# Side-chain replacements in a minibinder against Q56419

The site on the target, UniProt entry Q56419, poses a problem of mixed chemistry. Leucine, proline, alanine and phenylalanine side chains lie among acidic residues and arginines, so a binder must cover nonpolar surface without stranding charged groups away from water or a partner.

Target sequence: MEGRTLEEVQEEVFKRHGVLVPKKELEDLAKALEEAGLLLTEKVEARLKEEEEKLKRERPMRLAGLSYPEGEREARAFLEAFRASYPGEGEEARVLLMPHLEPSRVPEVYGAALAALEKTPPPERIYLVGVAHRPLKEKAAALPVPFQTPFGPALPDLPALQALDALLPFELFNTPLAFREEHSLELPLFFLKGRFPEARVLPLLVARRSPELGEALKVVLRDFPGLLVLAVDLSHVGPRFGDTPLTRTLAEEARRRDLGFLERLAEGEPEAALAFLGANPTRIDGVEVVASLLPLLRERKGKVLAHRLDLEAPTLSAVGAGTLVL

Starting minibinder, 108 residues: GDLIERLEELAEEVIRYLKEHGEEELAREIEEQIKDIIEALKSGDTESAIEILTELAETIARVLHRLGAPEELVQKVAILIMDVAKALGMSPRQIYEIAKRFARAIER

Here is the predicted structure of the unmutated complex.
Amino acid sequence: MEGRTLEEVQEEVFKRHGVLVPKKELEDLAKALEEAGLLLTEKVEARLKEEEEKLKRERPMRLAGLSYPEGEREARAFLEAFRASYPGEGEEARVLLMPHLEPSRVPEVYGAALAALEKTPPPERIYLVGVAHRPLKEKAAALPVPFQTPFGPALPDLPALQALDALLPFELFNTPLAFREEHSLELPLFFLKGRFPEARVLPLLVARRSPELGEALKVVLRDFPGLLVLAVDLSHVGPRFGDTPLTRTLAEEARRRDLGFLERLAEGEPEAALAFLGANPTRIDGVEVVASLLPLLRERKGKVLAHRLDLEAPTLSAVGAGTLVL
Amino acid sequence: GDLIERLEELAEEVIRYLKEHGEEELAREIEEQIKDIIEALKSGDTESAIEILTELAETIARVLHRLGAPEELVQKVAILIMDVAKALGMSPRQIYEIAKRFARAIER
């Protein structure tokens, strides 16, 4: 009842239907409509404002007990199991590309990320760049608050975040609600915080290509050194993503496309990696992140540690995931 | 928000911590610098207020690092300093510099 009194409603009903409904019946109906959610817009807006205010103080775990254990002891055992899923050795990373796909679906890909982190000196801070799955008010955003994890809060690097904000032509702290359920930050963060418990974090999201973000980050990383993490998935193929049903041939093409993209990144040629994808109608989750961060990826050579195209038989679909160190 | 209120909150947080750790002389010095910022603002001398804040931010960071201040306090102080800097109308380059100086002093 958007500002109408019960008396106004009673009068309107009488005018339209010729029935004078007793005030008690209108009161009962108004209560029933509230219970049935007719006032949903006001309640949703109030709850969203409350959630936004909470997100200005901290970002709570949303996937504990679903994608990873809630308790610290169990969470450490979980990390060890994932590391064991990758029998190889890692390499030191200045830039790490890792997935944000459900960890149990690609355990060895996350294990490869852990192997890389084992070879990486503990950084002062981690630039964690994910993919916005909800709209942002700008091309990119950050949330400068602690992110809760089973290993304790991942504290924000406030000076580095403010320095970054100062260099951008838009306000960096622009869409707190987009972080509420954003798994592209939460899932990688679990692994990063577990390995580097003392590192501060710059939790960043990209919605659309932002060359300004890459140029600003290049400057900020010079003065605020740290580990750059691209938390991105690769090919998205099949009906779940609006494409034709997955066939063996299409899966092989997606795998080759993912590896060709990663290998060109590993050669320090991110523009060539993007051009390699240019005629491909299939979505790659990380394109906007890579396209935004070109200045940080150029001439950095490295290695692809792992890749999996995770098949979803019930949906005839697949999602690619990889681990790349640069 | 209120620039004077934010300056007073910054002062309260830092001075309380310093006094709790036996740094009474330094607490007085910082209080005086914050008063100098407020006086510069009242006289319309924003440039002096910015200069004093820049030096004060680095000094506070150095002291918090030396005393091993809890990370929660360091973050609260960083927020207050940046809020004051924005309220003073500092340029993007000035904000970048103050953030850089604070970070270097708190890390080393």

All structures and outcomes here are model predictions, untested by experiment. Each mutant is made from, and compared with, the baseline, meaning the best design so far.

## Q75->F and K86->S

The predicted effect of Q75->F and K86->S on binding is neutral. Both lie in binder helix 4, where they add an aromatic ring and remove a positive charge. Neither this mutant nor the starting design is placed reliably on the target, so contacts cannot be compared. The start remains the baseline.

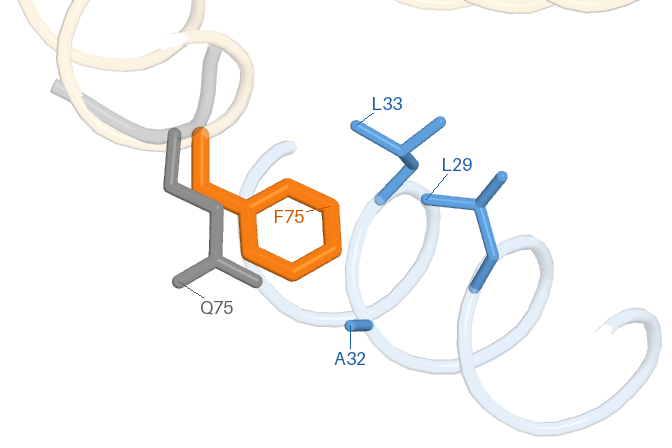
Q75->F near target L29, A32 and L33, with the old binder overlaid on the new pose (old side chain gray, new one orange, target residues blue). Here and below, any dashes link polar atoms that lie close in one sampled model; the text follows the consensus of the predictions, so the two can differ.

## K100->Y and E107->Y

For K100->Y with E107->Y, the computed verdict is an equally poor binder. Tyrosines replace charged residues in helix 5 and the following loop, but no convincing complex emerges. Neither is kept.

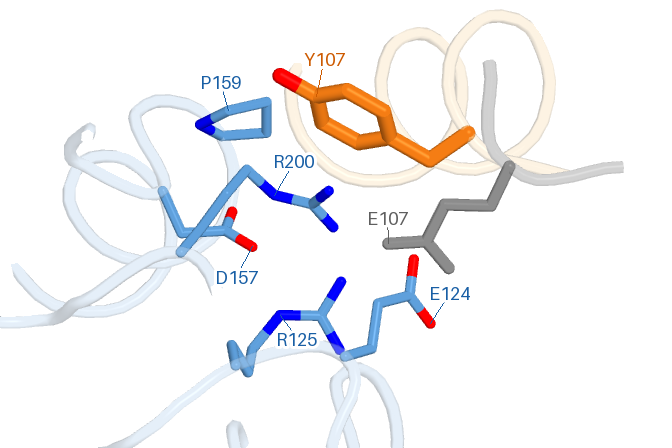
E107->Y with target E124, R125, D157, P159 and R200.

## M82->F and A85->L

The next pair, M82->F and A85->L, is predicted to help binding. The binder now takes a defined position, with F82 in helix 4 resting against target Q162, while L85 makes no lasting target contact. The rigid ring may offer a better packing surface than flexible methionine, although the pairing leaves the credit unresolved. Both replacements enter the baseline.

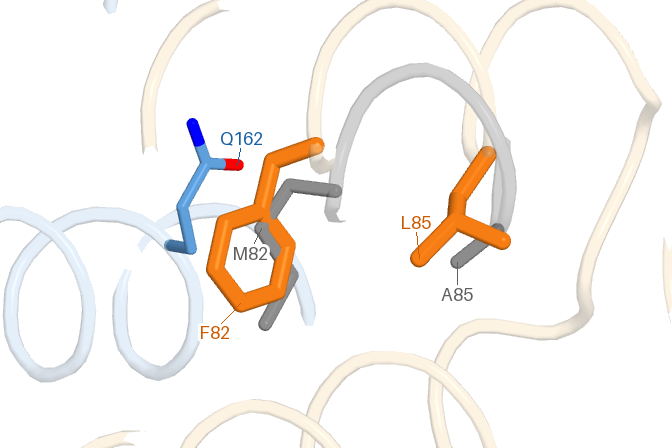
M82->F and A85->L with target Q162.

## Q75->W and K86->S

With Q75->W and K86->S in place, the binder is predicted to fall far below the baseline. Before the change, Q75 lies against target P146, P156 and L158, while K86 hydrogen-bonds to target Q162 and forms a salt bridge with target D165. The mutant has no reliable placement and is dropped. Tryptophan may be too bulky, serine too short to reach lysine's partners, or both.

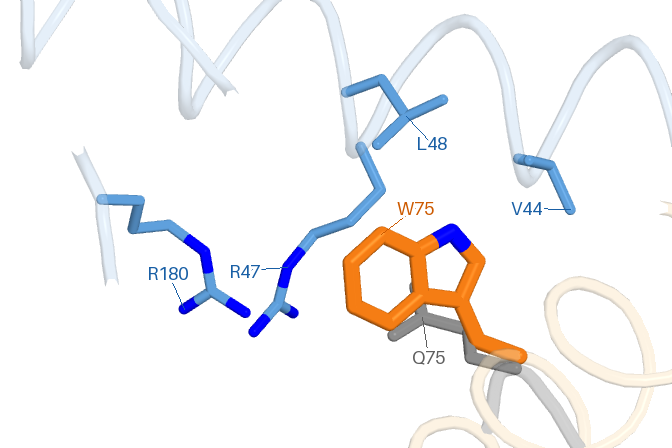
Q75->W near target V44, R47, L48 and R180, with the old binder overlaid on the new pose.

## A78->S and K86->Q

In the mutant with A78->S and K86->Q, modelled recognition of the target is far poorer. Baseline A78, in helix 4, only grazes target L158. Serine would put a hydroxyl beside that nonpolar side chain, and glutamine cannot keep the salt bridge to target D165. Either could explain why the complex becomes uncertain, and the baseline stands.

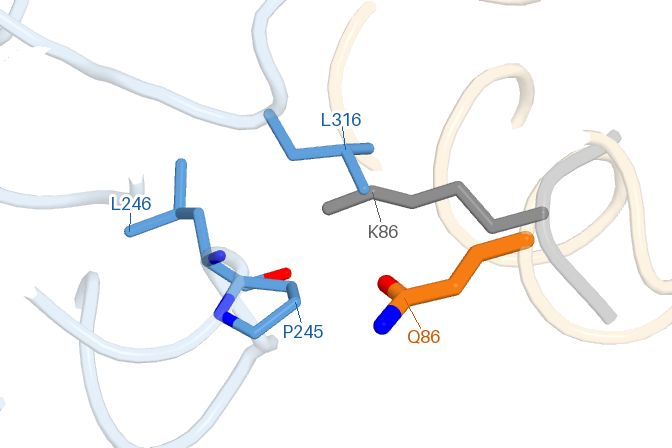
K86->Q near target P245, L246 and L316, with the old binder overlaid on the new pose.

## L85->A and K86->Q

The outcome of L85->A with K86->Q is a large gain in predicted binding, and both are carried forward. Position 85 has no stable target contact in either form, and Q86 gives up lysine's bonds to target Q162 and D165. Elsewhere, F82 gains packing against target P159, while K100 leaves target F224 and E107 approaches the like-charged target D157.

These contacts explain the gain poorly. Restoring the small alanine may let helix 4 settle better, but that is an inference. Because Q86 is tolerated here, it is unlikely to explain the preceding loss alone.

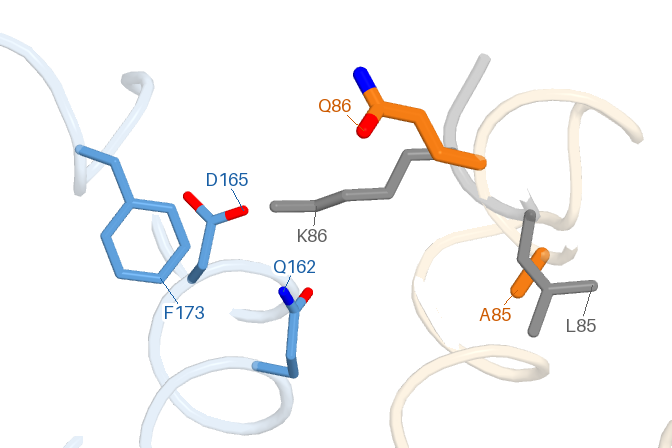
K86->Q and L85->A with target Q162, D165 and F173.

## F82->Y and E107->N

The predicted effect of F82->Y and E107->N is a large reduction in binding, and neither is kept. Y82 hydrogen-bonds to target D165 and the backbone of target Q162, but loses phenylalanine's contact with target P159. N107 hydrogen-bonds to target E124, relieving repulsion among acids but sacrificing salt bridges to target R125 and R200. Some contacts form elsewhere, while Q75 and I79 lose interactions with target L155, P156 and L158. The new hydrogen bonds apparently do not repay the lost packing and charge pairing.

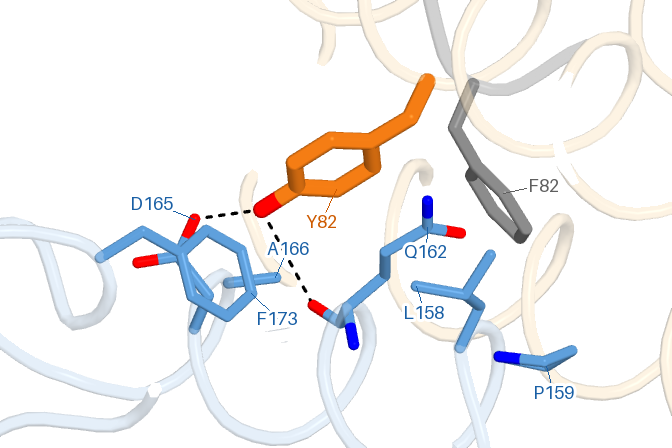
F82->Y with target L158, P159, Q162, D165, A166 and F173.

## A99->M

For A99->M, the computed verdict is a severely impaired binder. A99, in helix 5, fits against target P159 and A163, and with methionine there the binder no longer docks convincingly. The longer side chain probably has no room where the helices approach so closely. Alanine stays.

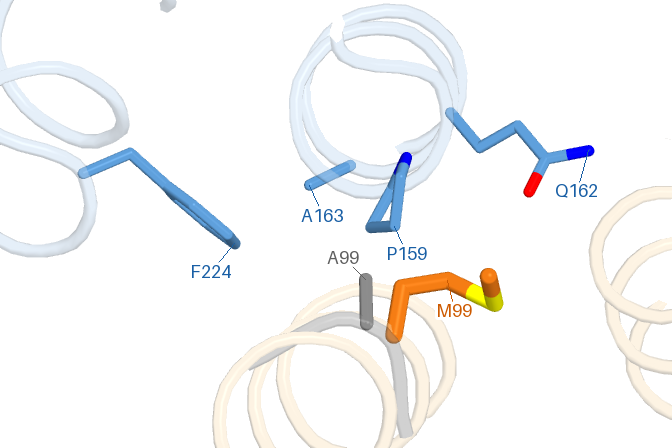
A99->M with target P159, Q162, A163 and F224.

## V77->L and Q86->K

Taken together, V77->L and Q86->K are predicted to help binding, and they define the new baseline. The restored lysine regains its hydrogen bond to target Q162 and its salt bridge with target D165. Position 77, in helix 4, holds no persistent target contact, so any contribution from leucine is presumably indirect. Y96 gains target F224 and R108 gains target E124, while I95 leaves target A166 and E107 loses its bridge to target R125. Charge pairing at 86 is a plausible contributor, though this mutant does not isolate it.

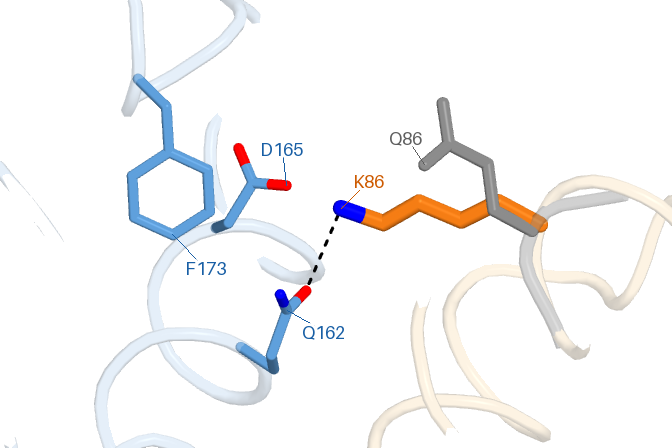
Q86->K with target Q162, D165 and F173.

## L77->V and A99->S

With L77->V and A99->S in place, the binder slightly underperforms the baseline in the prediction. A99 touches target P159, A163 and F224, whereas S99 retains only P159. V77, like leucine, does not steadily engage the target. Serine is probably small enough to fit but less suited to this nonpolar patch, although the reversion at 77 may share the cost. Neither is kept.

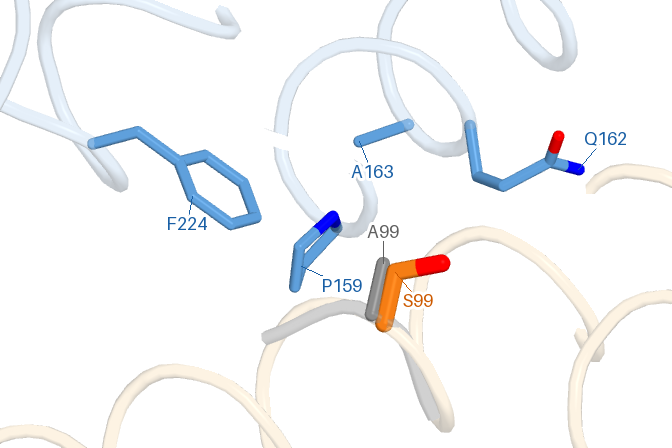
A99->S with target P159, Q162, A163 and F224.

## K86->R

In the K86->R mutant, modelled recognition is slightly poorer. Arginine preserves the bonds to target Q162 and D165, but Q75 slips off target L155 and I79 off target L158, while helix 5 gains contact with target A166 and V219. The larger guanidinium group may shift the binder a little. Lysine is retained.

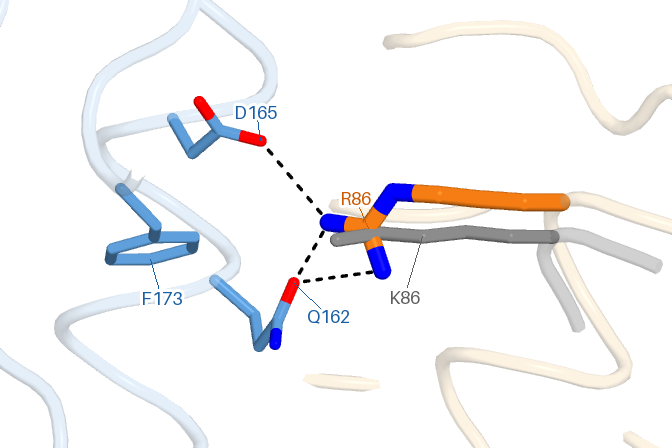
K86->R with target Q162, D165 and F173.

## P92->M, Y96->L and I106->Y

The outcome of P92->M, Y96->L and I106->Y is a large loss of predicted binding. Along baseline helix 5, P92 meets target A166 and I106 meets target R200. Between them, Y96 covers target A163, L167, D223 and F224 and hydrogen-bonds to that aspartate. The mutant has no dependable placement and is discarded. Losing the tyrosine's ring and hydroxyl is a reasonable explanation, but the larger residues at 92 and 106 could also interfere.

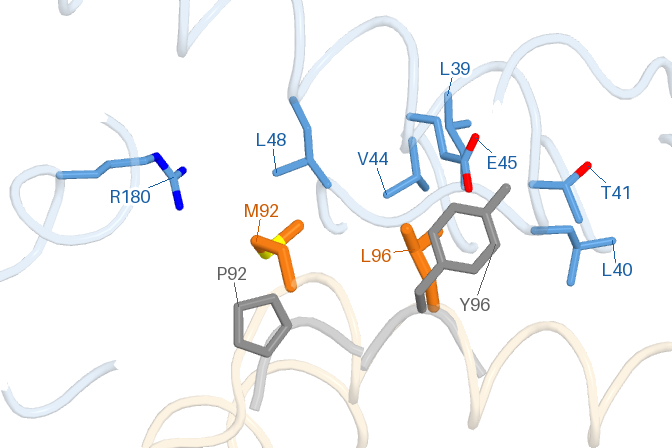
Y96->L and P92->M near target L39, L40, V44, L48 and R180, with the old binder overlaid on the new pose.

## I79->W and A103->S

The predicted effect of I79->W and A103->S is a reduction in binding, so the baseline stands. In helix 4, W79 keeps isoleucine's contact with target L158 and adds target P144. In helix 5, S103 keeps alanine's contact with target F224 and adds a hydrogen bond to target R125. However, Y96 no longer rests on target F224, nor R108 on target E124, suggesting that the local additions disturb the wider fit.

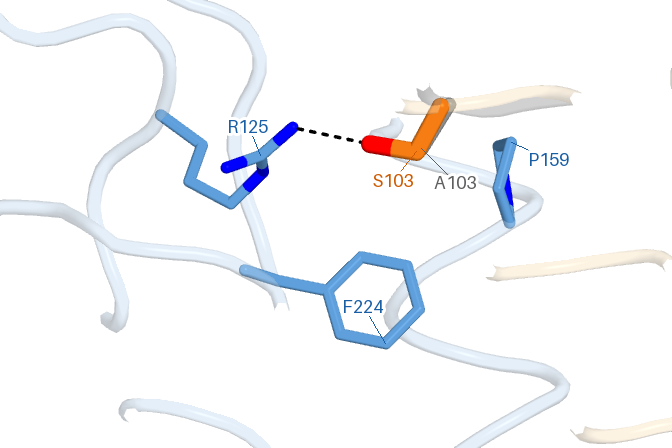
A103->S with target R125, P159 and F224.

## Q75->M and I79->W

For Q75->M with I79->W, the computed verdict is an impaired binder, and it is not retained. Q75 lies against target L155 and P156 and hydrogen-bonds to the proline's backbone. Methionine cannot donate that bond and contacts target L158 instead, while W79 again reaches target P144 and L158. Both mutants carrying W79 fall behind, which casts suspicion on its bulk without proving it responsible.

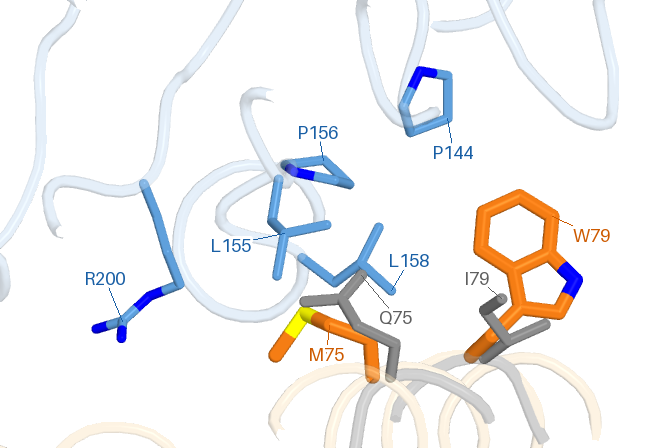
Q75->M and I79->W with target P144, L155, P156, L158 and R200.

## The resulting design and what the target favors

The best design overall is the mutant made by V77->L and Q86->K. It differs from the start only by V77->L and M82->F, yet is predicted to bind far better, with a confidently modelled interface.

Final sequence: GDLIERLEELAEEVIRYLKEHGEEELAREIEEQIKDIIEALKSGDTESAIEILTELAETIARVLHRLGAPEELVQKLAILIFDVAKALGMSPRQIYEIAKRFARAIER

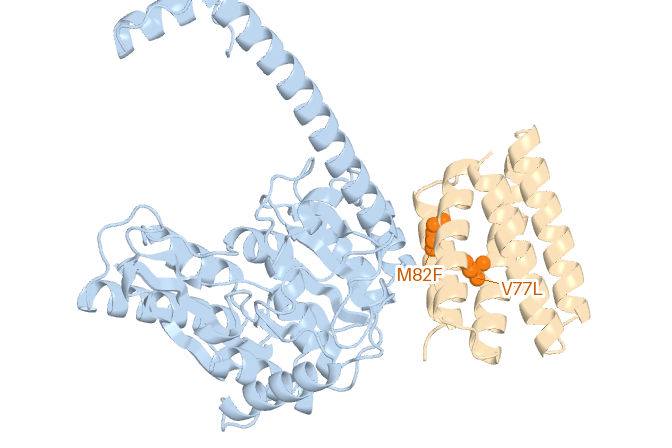
The final complex, with the target pale blue, the binder pale orange and side chains that differ from the start as orange spheres.

The predictions favor an interface carried by binder helices 4 and 5. At its center are aromatic side chains, F82 against target P159 and Q162, and Y96 across target A163, L167, D223 and F224. Small nonpolar residues suit the close approaches, most clearly A99, with less direct support for A78 and A103.

Around this center, the favored side chains have matched polar partners. Q75 bonds to the backbone of target P156, K86 pairs with target D165, E71 with target R200, and R108 with target E124 and E198. Lysine at 86 is slightly preferred to arginine, but its charge does not appear essential.

The clearest thing to avoid is bulk at 99. Combined replacements also caution against tryptophan at 75 or 79, tyrosine at 82, leucine at 85 and removal of Y96. At this site, an added hydrogen bond or contact does not ensure better predicted binding when existing packing is lost.